# Substitutions in a minibinder against a HigA family antidote protein

The starting design is a helical minibinder of 91 residues that rests its second and third helices against the target, a HigA family addiction module antidote protein from Paracoccaceae.

Target sequence: MLQTLNSPTITEALDPVHPGEVLAEEFLAPKGLSAAALARHIGVPANRVSEIVAGRRAITGDTALRLAAAFGTSAEFWMGLQMRWELAVAARRGVGEVGPL

Starting design: MEELIEKLEEYVEKNPDAPETIRSDIKLFFKMLDRHSESKSSKKFKRFLETVFEVIMRSLKEYAEKNGNPEGLEFIDEIRKAFLEFLKESQ

Computed backbone of the complex, before any changes:
Amino acid sequence: MLQTLNSPTITEALDPVHPGEVLAEEFLAPKGLSAAALARHIGVPANRVSEIVAGRRAITGDTALRLAAAFGTSAEFWMGLQMRWELAVAARRGVGEVGPL
Amino acid sequence: MEELIEKLEEYVEKNPDAPETIRSDIKLFFKMLDRHSESKSSKKFKRFLETVFEVIMRSLKEYAEKNGNPEGLEFIDEIRKAFLEFLKESQ
Repeated sequence: MLQTLNSPTITEALDPVHPGEVLAEEFLAPKGLSAAALARHIGVPANRVSEIVAGRRAITGDTALRLAAAFGTSAEFWMGLQMRWELAVAARRGVGEVGPL
Repeated sequence: MEELIEKLEEYVEKNPDAPETIRSDIKLFFKMLDRHSESKSSKKFKRFLETVFEVIMRSLKEYAEKNGNPEGLEFIDEIRKAFLEFLKESQ
């Protein structure tokens, strides 16, 4: 399969990375910070962060802004991770035949 | 790795007017590279790096396109080639 389309690559479609894994491994773990402690810091319910880390909950714009402030990233960084994951998952399922208008 | 870091540093030097968000995200990527360079290469490590790299490259591309900067687009392709070489060396 060619890797030239608007879809994620074949590797990404088969093994996508949820933004919660990035949050847990690249942000929380290096700081020794729990999901609960992060939730308290950014002012959200504890289960929001824990569910994101577990891969069960999407990062919304609100959460992306809070994470950006806490970690010194862009909000677009978090939304970009979420976008790529959602596109990869959708591509794996397929959307049937949809032609251009 | 050294070529990838050099290219990203060169991008930052050549684009002083780039949004701070782009520079901040590149700095984060450097921290990820540095932290993982001491680890064994793994399939998960490569997936993480590739995913984050593509998010950052999208931002660079959008910035270059917004400013009509064809040299910027060509340099982004050079960064991408360096990243692919880095991934090969990490196997």

The binder's L28, V52 and V55 gather around target F77, while its R35, K44 and R47 reach the target's acidic D15, E21, E25 and E26. Binder D25 hydrogen-bonds to target S74. All structures and binding effects here are computed, not measured.

Substitutions always refer to the binder, and each mutant is made from the best design so far and compared with it.

## F48H

Problem: Binder F48, in helix 3, lies against target V17, E21, E25 and E26. After F48H, is the binder predicted to attach better?

Solution: Yes, it attaches better in the model, and F48H is kept. Histidine touches the same residues and adds hydrogen bonds to target E21 and E26, though binder H36 lets go of E26. A polar ring probably suits these carboxylates better than a nonpolar one.

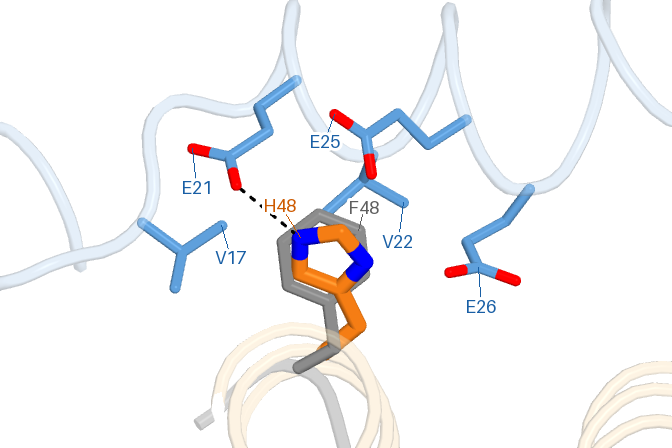
F48H beside target V17, E21, V22, E25 and E26, with the old side chain gray, the new one orange and target residues blue. Only one of the repeated predictions is pictured each time, with dashes for its possible hydrogen bonds; the text counts only contacts that most of the models share.

## L28F

Problem: Binder L28, in helix 2, touches target F27 and F77. Is predicted binding stronger or weaker with L28F?

Solution: Stronger, so L28F is carried forward. Phenylalanine meets the same target rings and may fill the space beside them more fully.

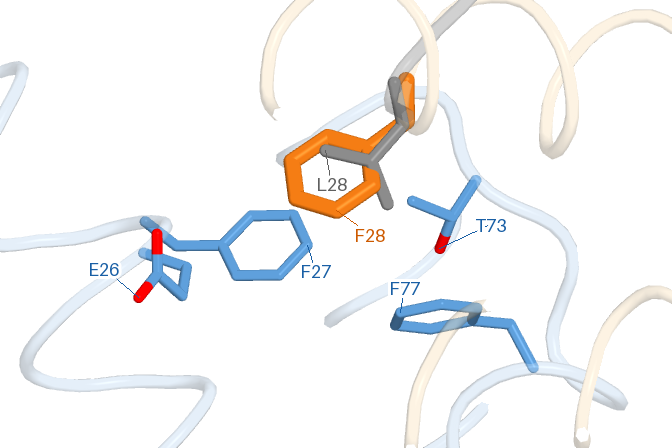
L28F with target E26, F27, T73 and F77.

## F28E

Problem: Binder F28 sits against target F27 and F77. True or false: with F28E, the binder is predicted to bind less well.

Solution: False; computed binding is about the same, and F28 stays. Glutamate retains target F27 but loses F77. The contacts do not explain this tolerance, which cautions against calling a ring essential here.

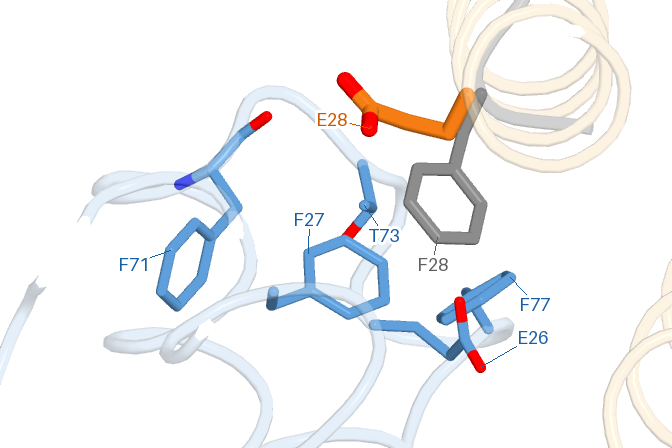
F28E with target E26, F27, F71, T73 and F77.

## T21S/M32F/E54L

Problem: Binder T21 touches target S74, M32 touches target E26, and E54 touches target R84. Does the model have T21S/M32F/E54L attaching better?

Solution: No, it is predicted to attach less well and is dropped. S21 only grazes target S74, while F32 and L54 keep their predecessors' partners. Losing an acid beside target R84 may hurt, but no single substitution can be blamed.

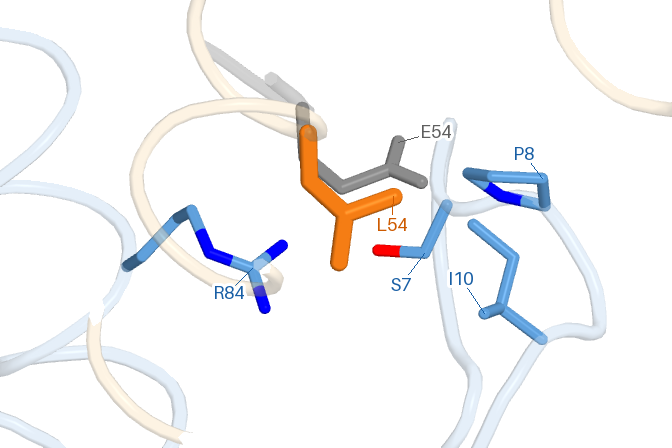
E54L with target S7, P8, I10 and R84.

## T51E/L84A

Problem: Binder T51, in helix 3, rests on target V17; binder L84, in helix 4, has no lasting target contact. Is modelled binding stronger or weaker with T51E/L84A?

Solution: Stronger, and both are kept. E51 still touches target V17 and forms a salt bridge with target R84, while A84 stays off the interface. The charge pair is a plausible cause, though neither substitution is tested alone.

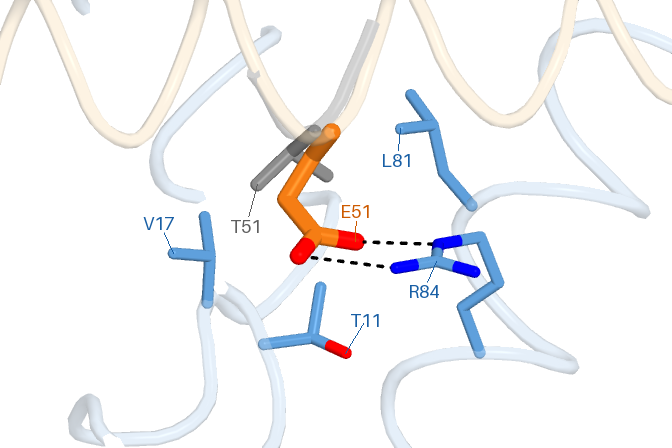
T51E with target T11, V17, L81 and R84.

## E50I/E54P/R58Q

Problem: In binder helix 3, E50 brushes target L14, E54 touches target R84, and R58 touches target M83. True or false: E50I/E54P/R58Q lowers predicted binding.

Solution: True, and by a wide margin, so it is discarded. I50 skims target R84, P54 stays against it, and Q58 loses M83. Proline may disturb the helix, and removing acids near R84 could add to the cost.

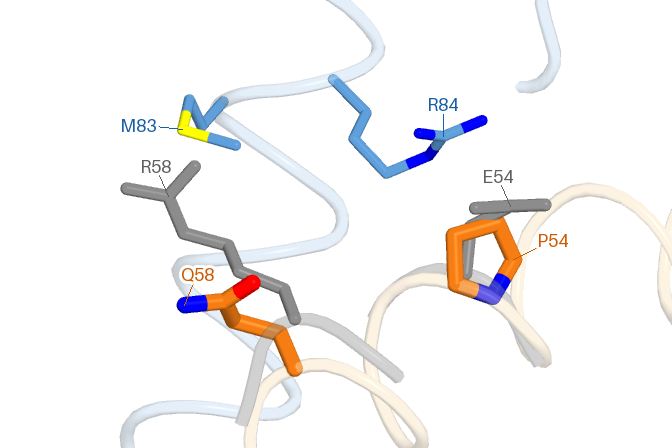
E54P and R58Q with target M83 and R84.

## K66A

Problem: Binder K66, in helix 3, makes no regular contact with the target. Is K66A expected to improve attachment?

Solution: No, predicted attachment is about as before, and K66 stays. Alanine is also out of contact, which probably explains the indifference.

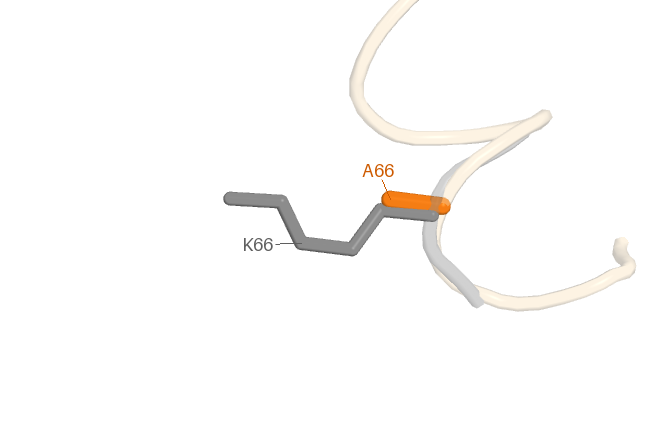
K66A, with no target residue near enough to draw.

## H48R

Problem: Binder H48 hydrogen-bonds to target E21 and E26 and touches V22 and E25. Does H48R make computed binding stronger or weaker?

Solution: Neither; it is about equal, and H48 stays. Arginine forms salt bridges with target E21 and E26, but binder K44 loses its bridge to target E25. The gain and loss may cancel, and either hydrogen-bond donor seems to suit position 48.

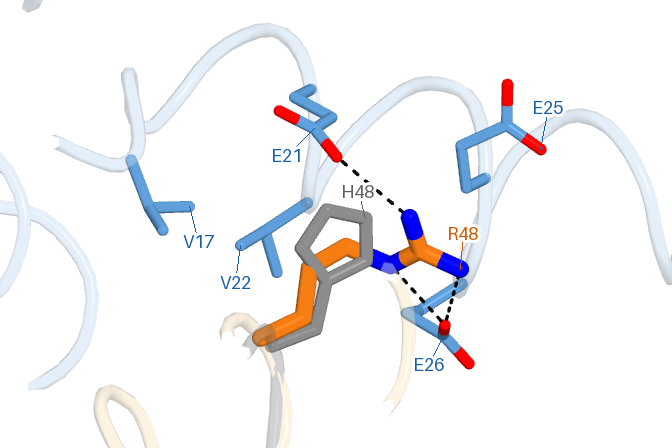
H48R with target V17, E21, V22, E25 and E26.

## D25Q

Problem: Binder D25, in helix 2, hydrogen-bonds to the side chain and backbone of target S74 and touches F77. True or false: D25Q weakens modelled binding.

Solution: False; it is predicted to bind about as well, and D25 stays. Glutamine preserves these contacts and also reaches target T73, suggesting that hydrogen bonding matters more here than charge.

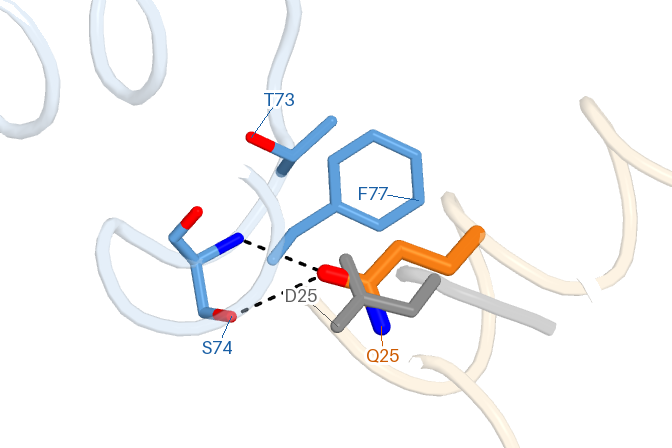
D25Q with target T73, S74 and F77.

## F28I/R35H

Problem: Binder F28 now touches target E26, F27 and F77, and binder R35 forms a salt bridge with E26. With F28I/R35H, is better attachment predicted?

Solution: No, it is modelled about as before, and neither is adopted. I28 touches target F27, T73 and F77. H35 gives up the bridge and rests on target P30, while binder H36 gains a hydrogen bond to E26, perhaps compensating.

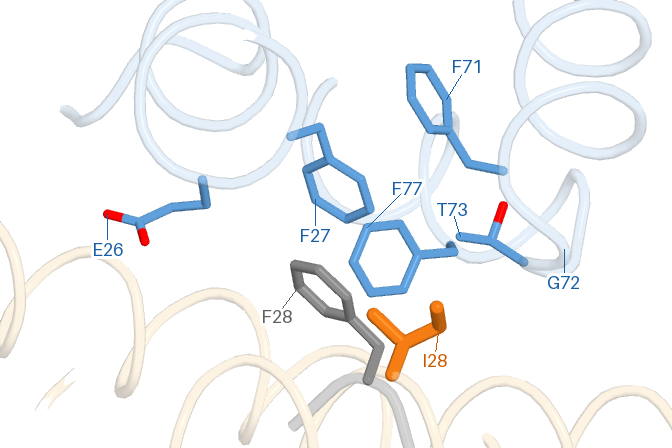
F28I with target E26, F27, F71, G72, T73 and F77.

## T21I/V52S/R58Y

Problem: Binder T21, V52 and R58 touch target S74, F77 and M83, respectively. Is predicted binding stronger or weaker with T21I/V52S/R58Y?

Solution: Weaker, so the mutant is set aside. I21 and S52 keep the same partners, while Y58 loses target M83. A small polar serine is probably a poor neighbor for target F77, although its effect is not isolated.

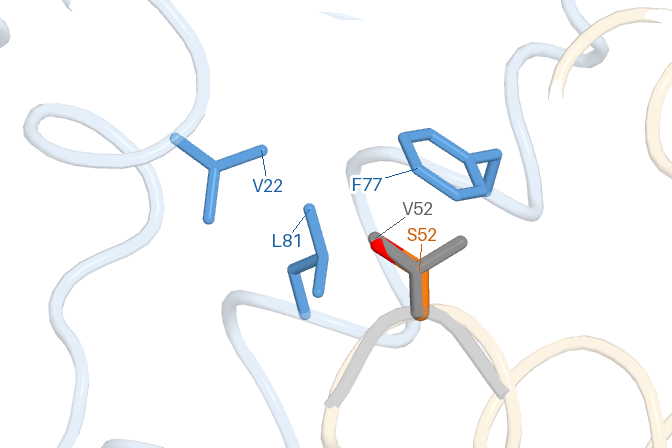
V52S with target V22, F77 and L81.

## E51Y/E54R/R58G

Problem: Binder E51 touches target V17 and pairs with R84, binder E54 also touches R84, and binder R58 meets target M83. True or false: E51Y/E54R/R58G is predicted to bind less well.

Solution: True, far less well, and it is rejected. Y51 keeps target V17 but loses the salt bridge, and G58 loses M83. R54 makes a backbone hydrogen bond with target R84 yet brings like charges together. Repulsion and a helix loosened by glycine could both contribute.

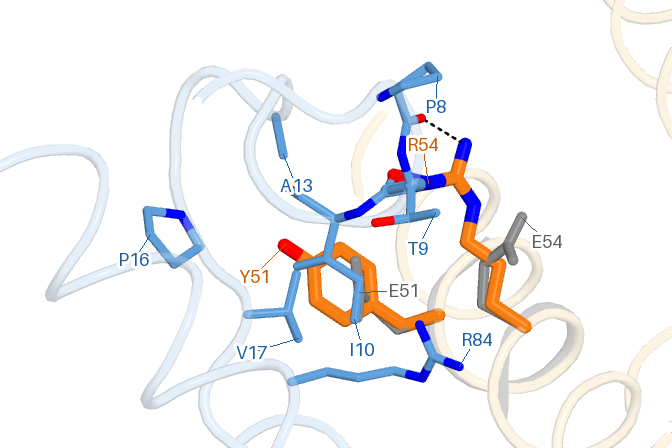
E51Y and E54R with nearby target residues, including P16, V17 and R84.

## F45Y/H48F/V52M

Problem: Binder F45 touches target E26, H48 hydrogen-bonds to target E21 and E26, and V52 touches target F77. After F45Y/H48F/V52M, does the modelled binder attach better?

Solution: No, predicted attachment is far poorer, and none is kept. Y45 loses target contact, F48 cannot make histidine's hydrogen bonds, and M52 remains on target F77. The result fits the earlier preference for histidine over phenylalanine, but the other substitutions may share the blame.

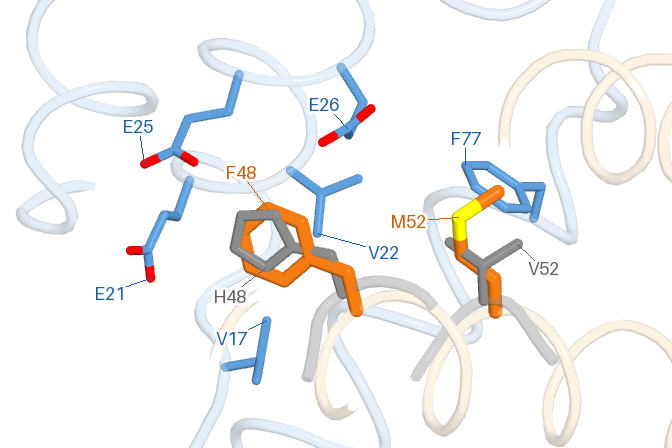
H48F and V52M with target V17, E21, V22, E25, E26 and F77.

## R58F

Problem: Binder R58 lies against target M83. Is computed binding stronger or weaker with R58F alone?

Solution: Neither; it is about equal, and R58 stays. Phenylalanine leaves target M83 and only brushes M1. The M83 contact thus looks dispensable, so its loss probably does not account for the earlier setbacks.

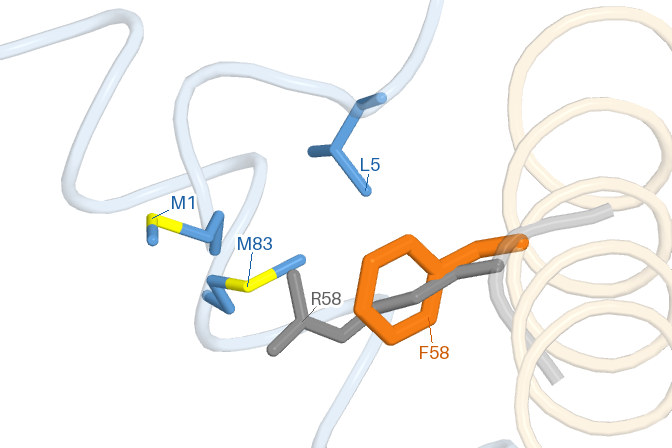
R58F with target M1, L5 and M83.

## E65K

Problem: Binder E65, in helix 3, has no persistent target contact. True or false: E65K reduces predicted binding.

Solution: False; the prediction is about the same, and E65 stays. Lysine finds no partner either, so the charge reversal is probably too distant to matter.

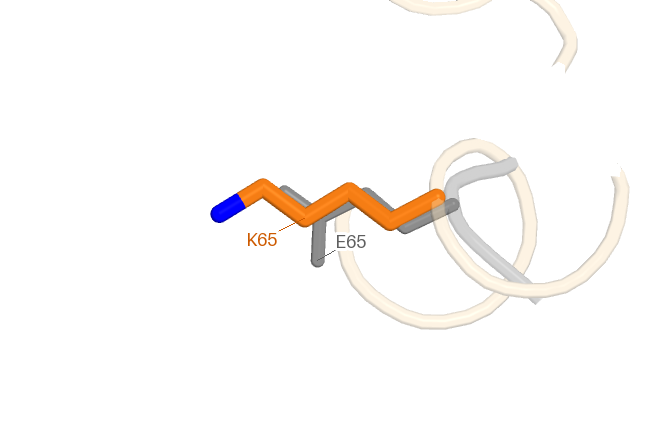
E65K, with no target residue near enough to draw.

## S24G/S59I/L87I

Problem: Binder S24 grazes target G72, while binder S59 and L87 have no lasting target contact. Is S24G/S59I/L87I predicted to attach better?

Solution: Yes, it attaches better in the model, and all are kept. I59, in helix 3, reaches target E76 and F77; G24 still grazes G72, and I87 stays off the interface. Extra nonpolar cover for target F77 is a likely reason, though the gain belongs to the set.

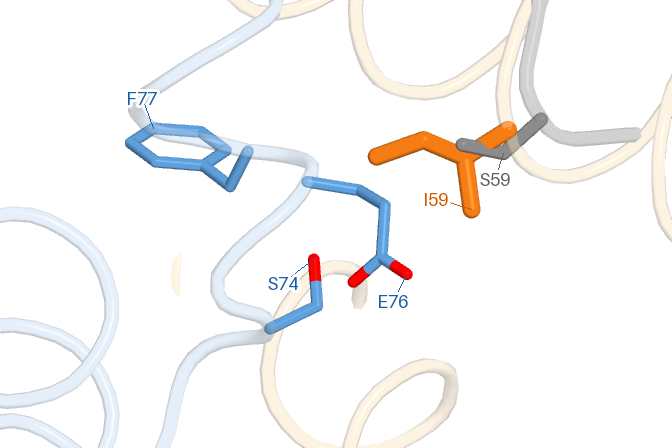
S59I with target S74, E76 and F77.

## R35Q/V52P/R58K

Problem: Binder R35 pairs with target E26, V52 touches target F77, and R58 touches target M83. Is expected binding stronger or weaker with R35Q/V52P/R58K?

Solution: Much weaker, and the mutant is dropped. Q35 trades the salt bridge for contact with target P30, P52 touches target F77 and L81, and K58 hardly reaches M83. Since an earlier mutant tolerates losing that bridge, proline within helix 3 is the main suspect.

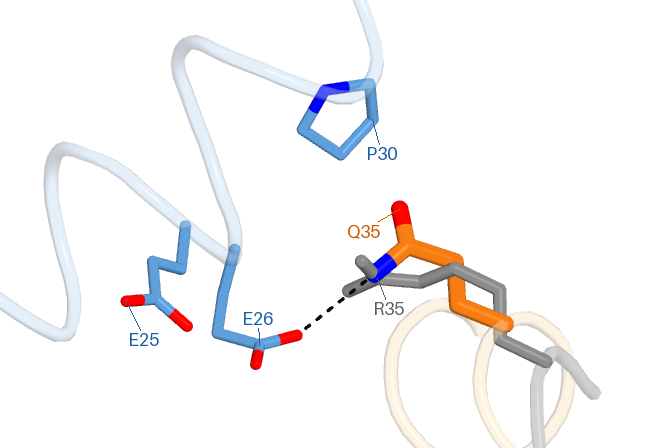
R35Q with target E25, E26 and P30.

## R47T

Problem: Binder R47 hydrogen-bonds to the backbone of target D15 and touches V17. True or false: R47T is predicted to bind less well.

Solution: False; modelled binding is about level, and R47 stays. Threonine loses the hydrogen bond and only skims target V17, so these loop contacts apparently contribute little.

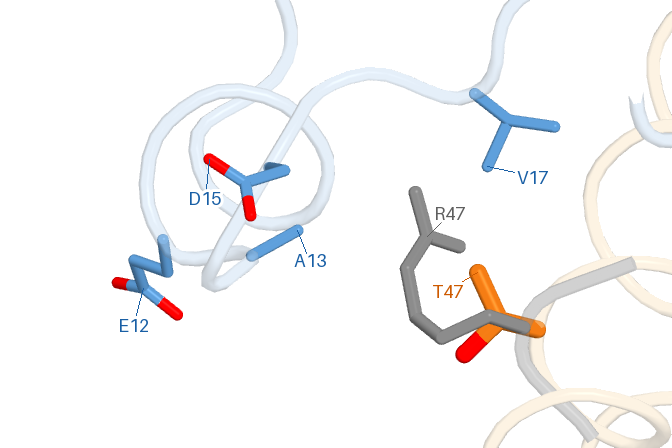
R47T with target E12, A13, D15 and V17.

## What this target wants from a binder

The best design overall carries S24G/L28F/F48H/T51E/S59I/L84A/L87I. It is predicted to bind far better than the starting design, with a confidently modelled interface.

Final design: MEELIEKLEEYVEKNPDAPETIRGDIKFFFKMLDRHSESKSSKKFKRHLEEVFEVIMRILKEYAEKNGNPEGLEFIDEIRKAFAEFIKESQ

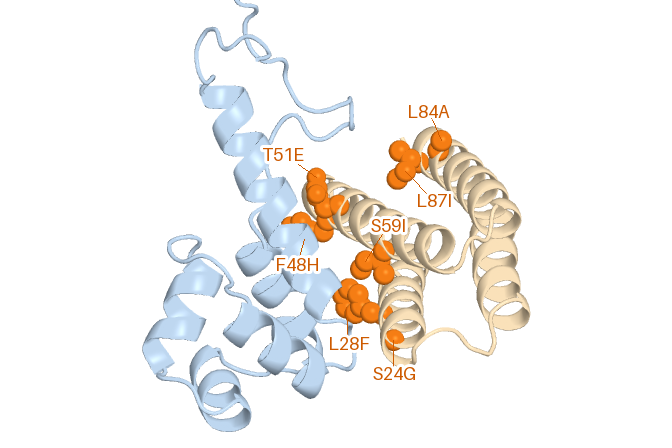
The final complex, with the target pale blue, the binder pale orange and side chains that differ from the start as orange spheres.

The predictions favor nonpolar cover for target F77, supplied by binder F28, V52, V55, I56 and I59. At binder position 28, phenylalanine improves on leucine, although other side chains are tolerated.

Against target E21 and E26, they favor a hydrogen-bond donor at binder position 48, either histidine or arginine, with binder K44 and R35 pairing with target E25 and E26. Binder position 25 suits a side chain that hydrogen-bonds to target S74. Acids at binder positions 51 and 54 appear to suit target R84, though that evidence comes from combined substitutions. Binder positions 47, 58, 65 and 66 each tolerate the single substitution tried.

The predictions argue against phenylalanine at binder position 48. With less certainty, they also disfavor proline within helix 3, serine at binder position 52 and positive charge facing target R84.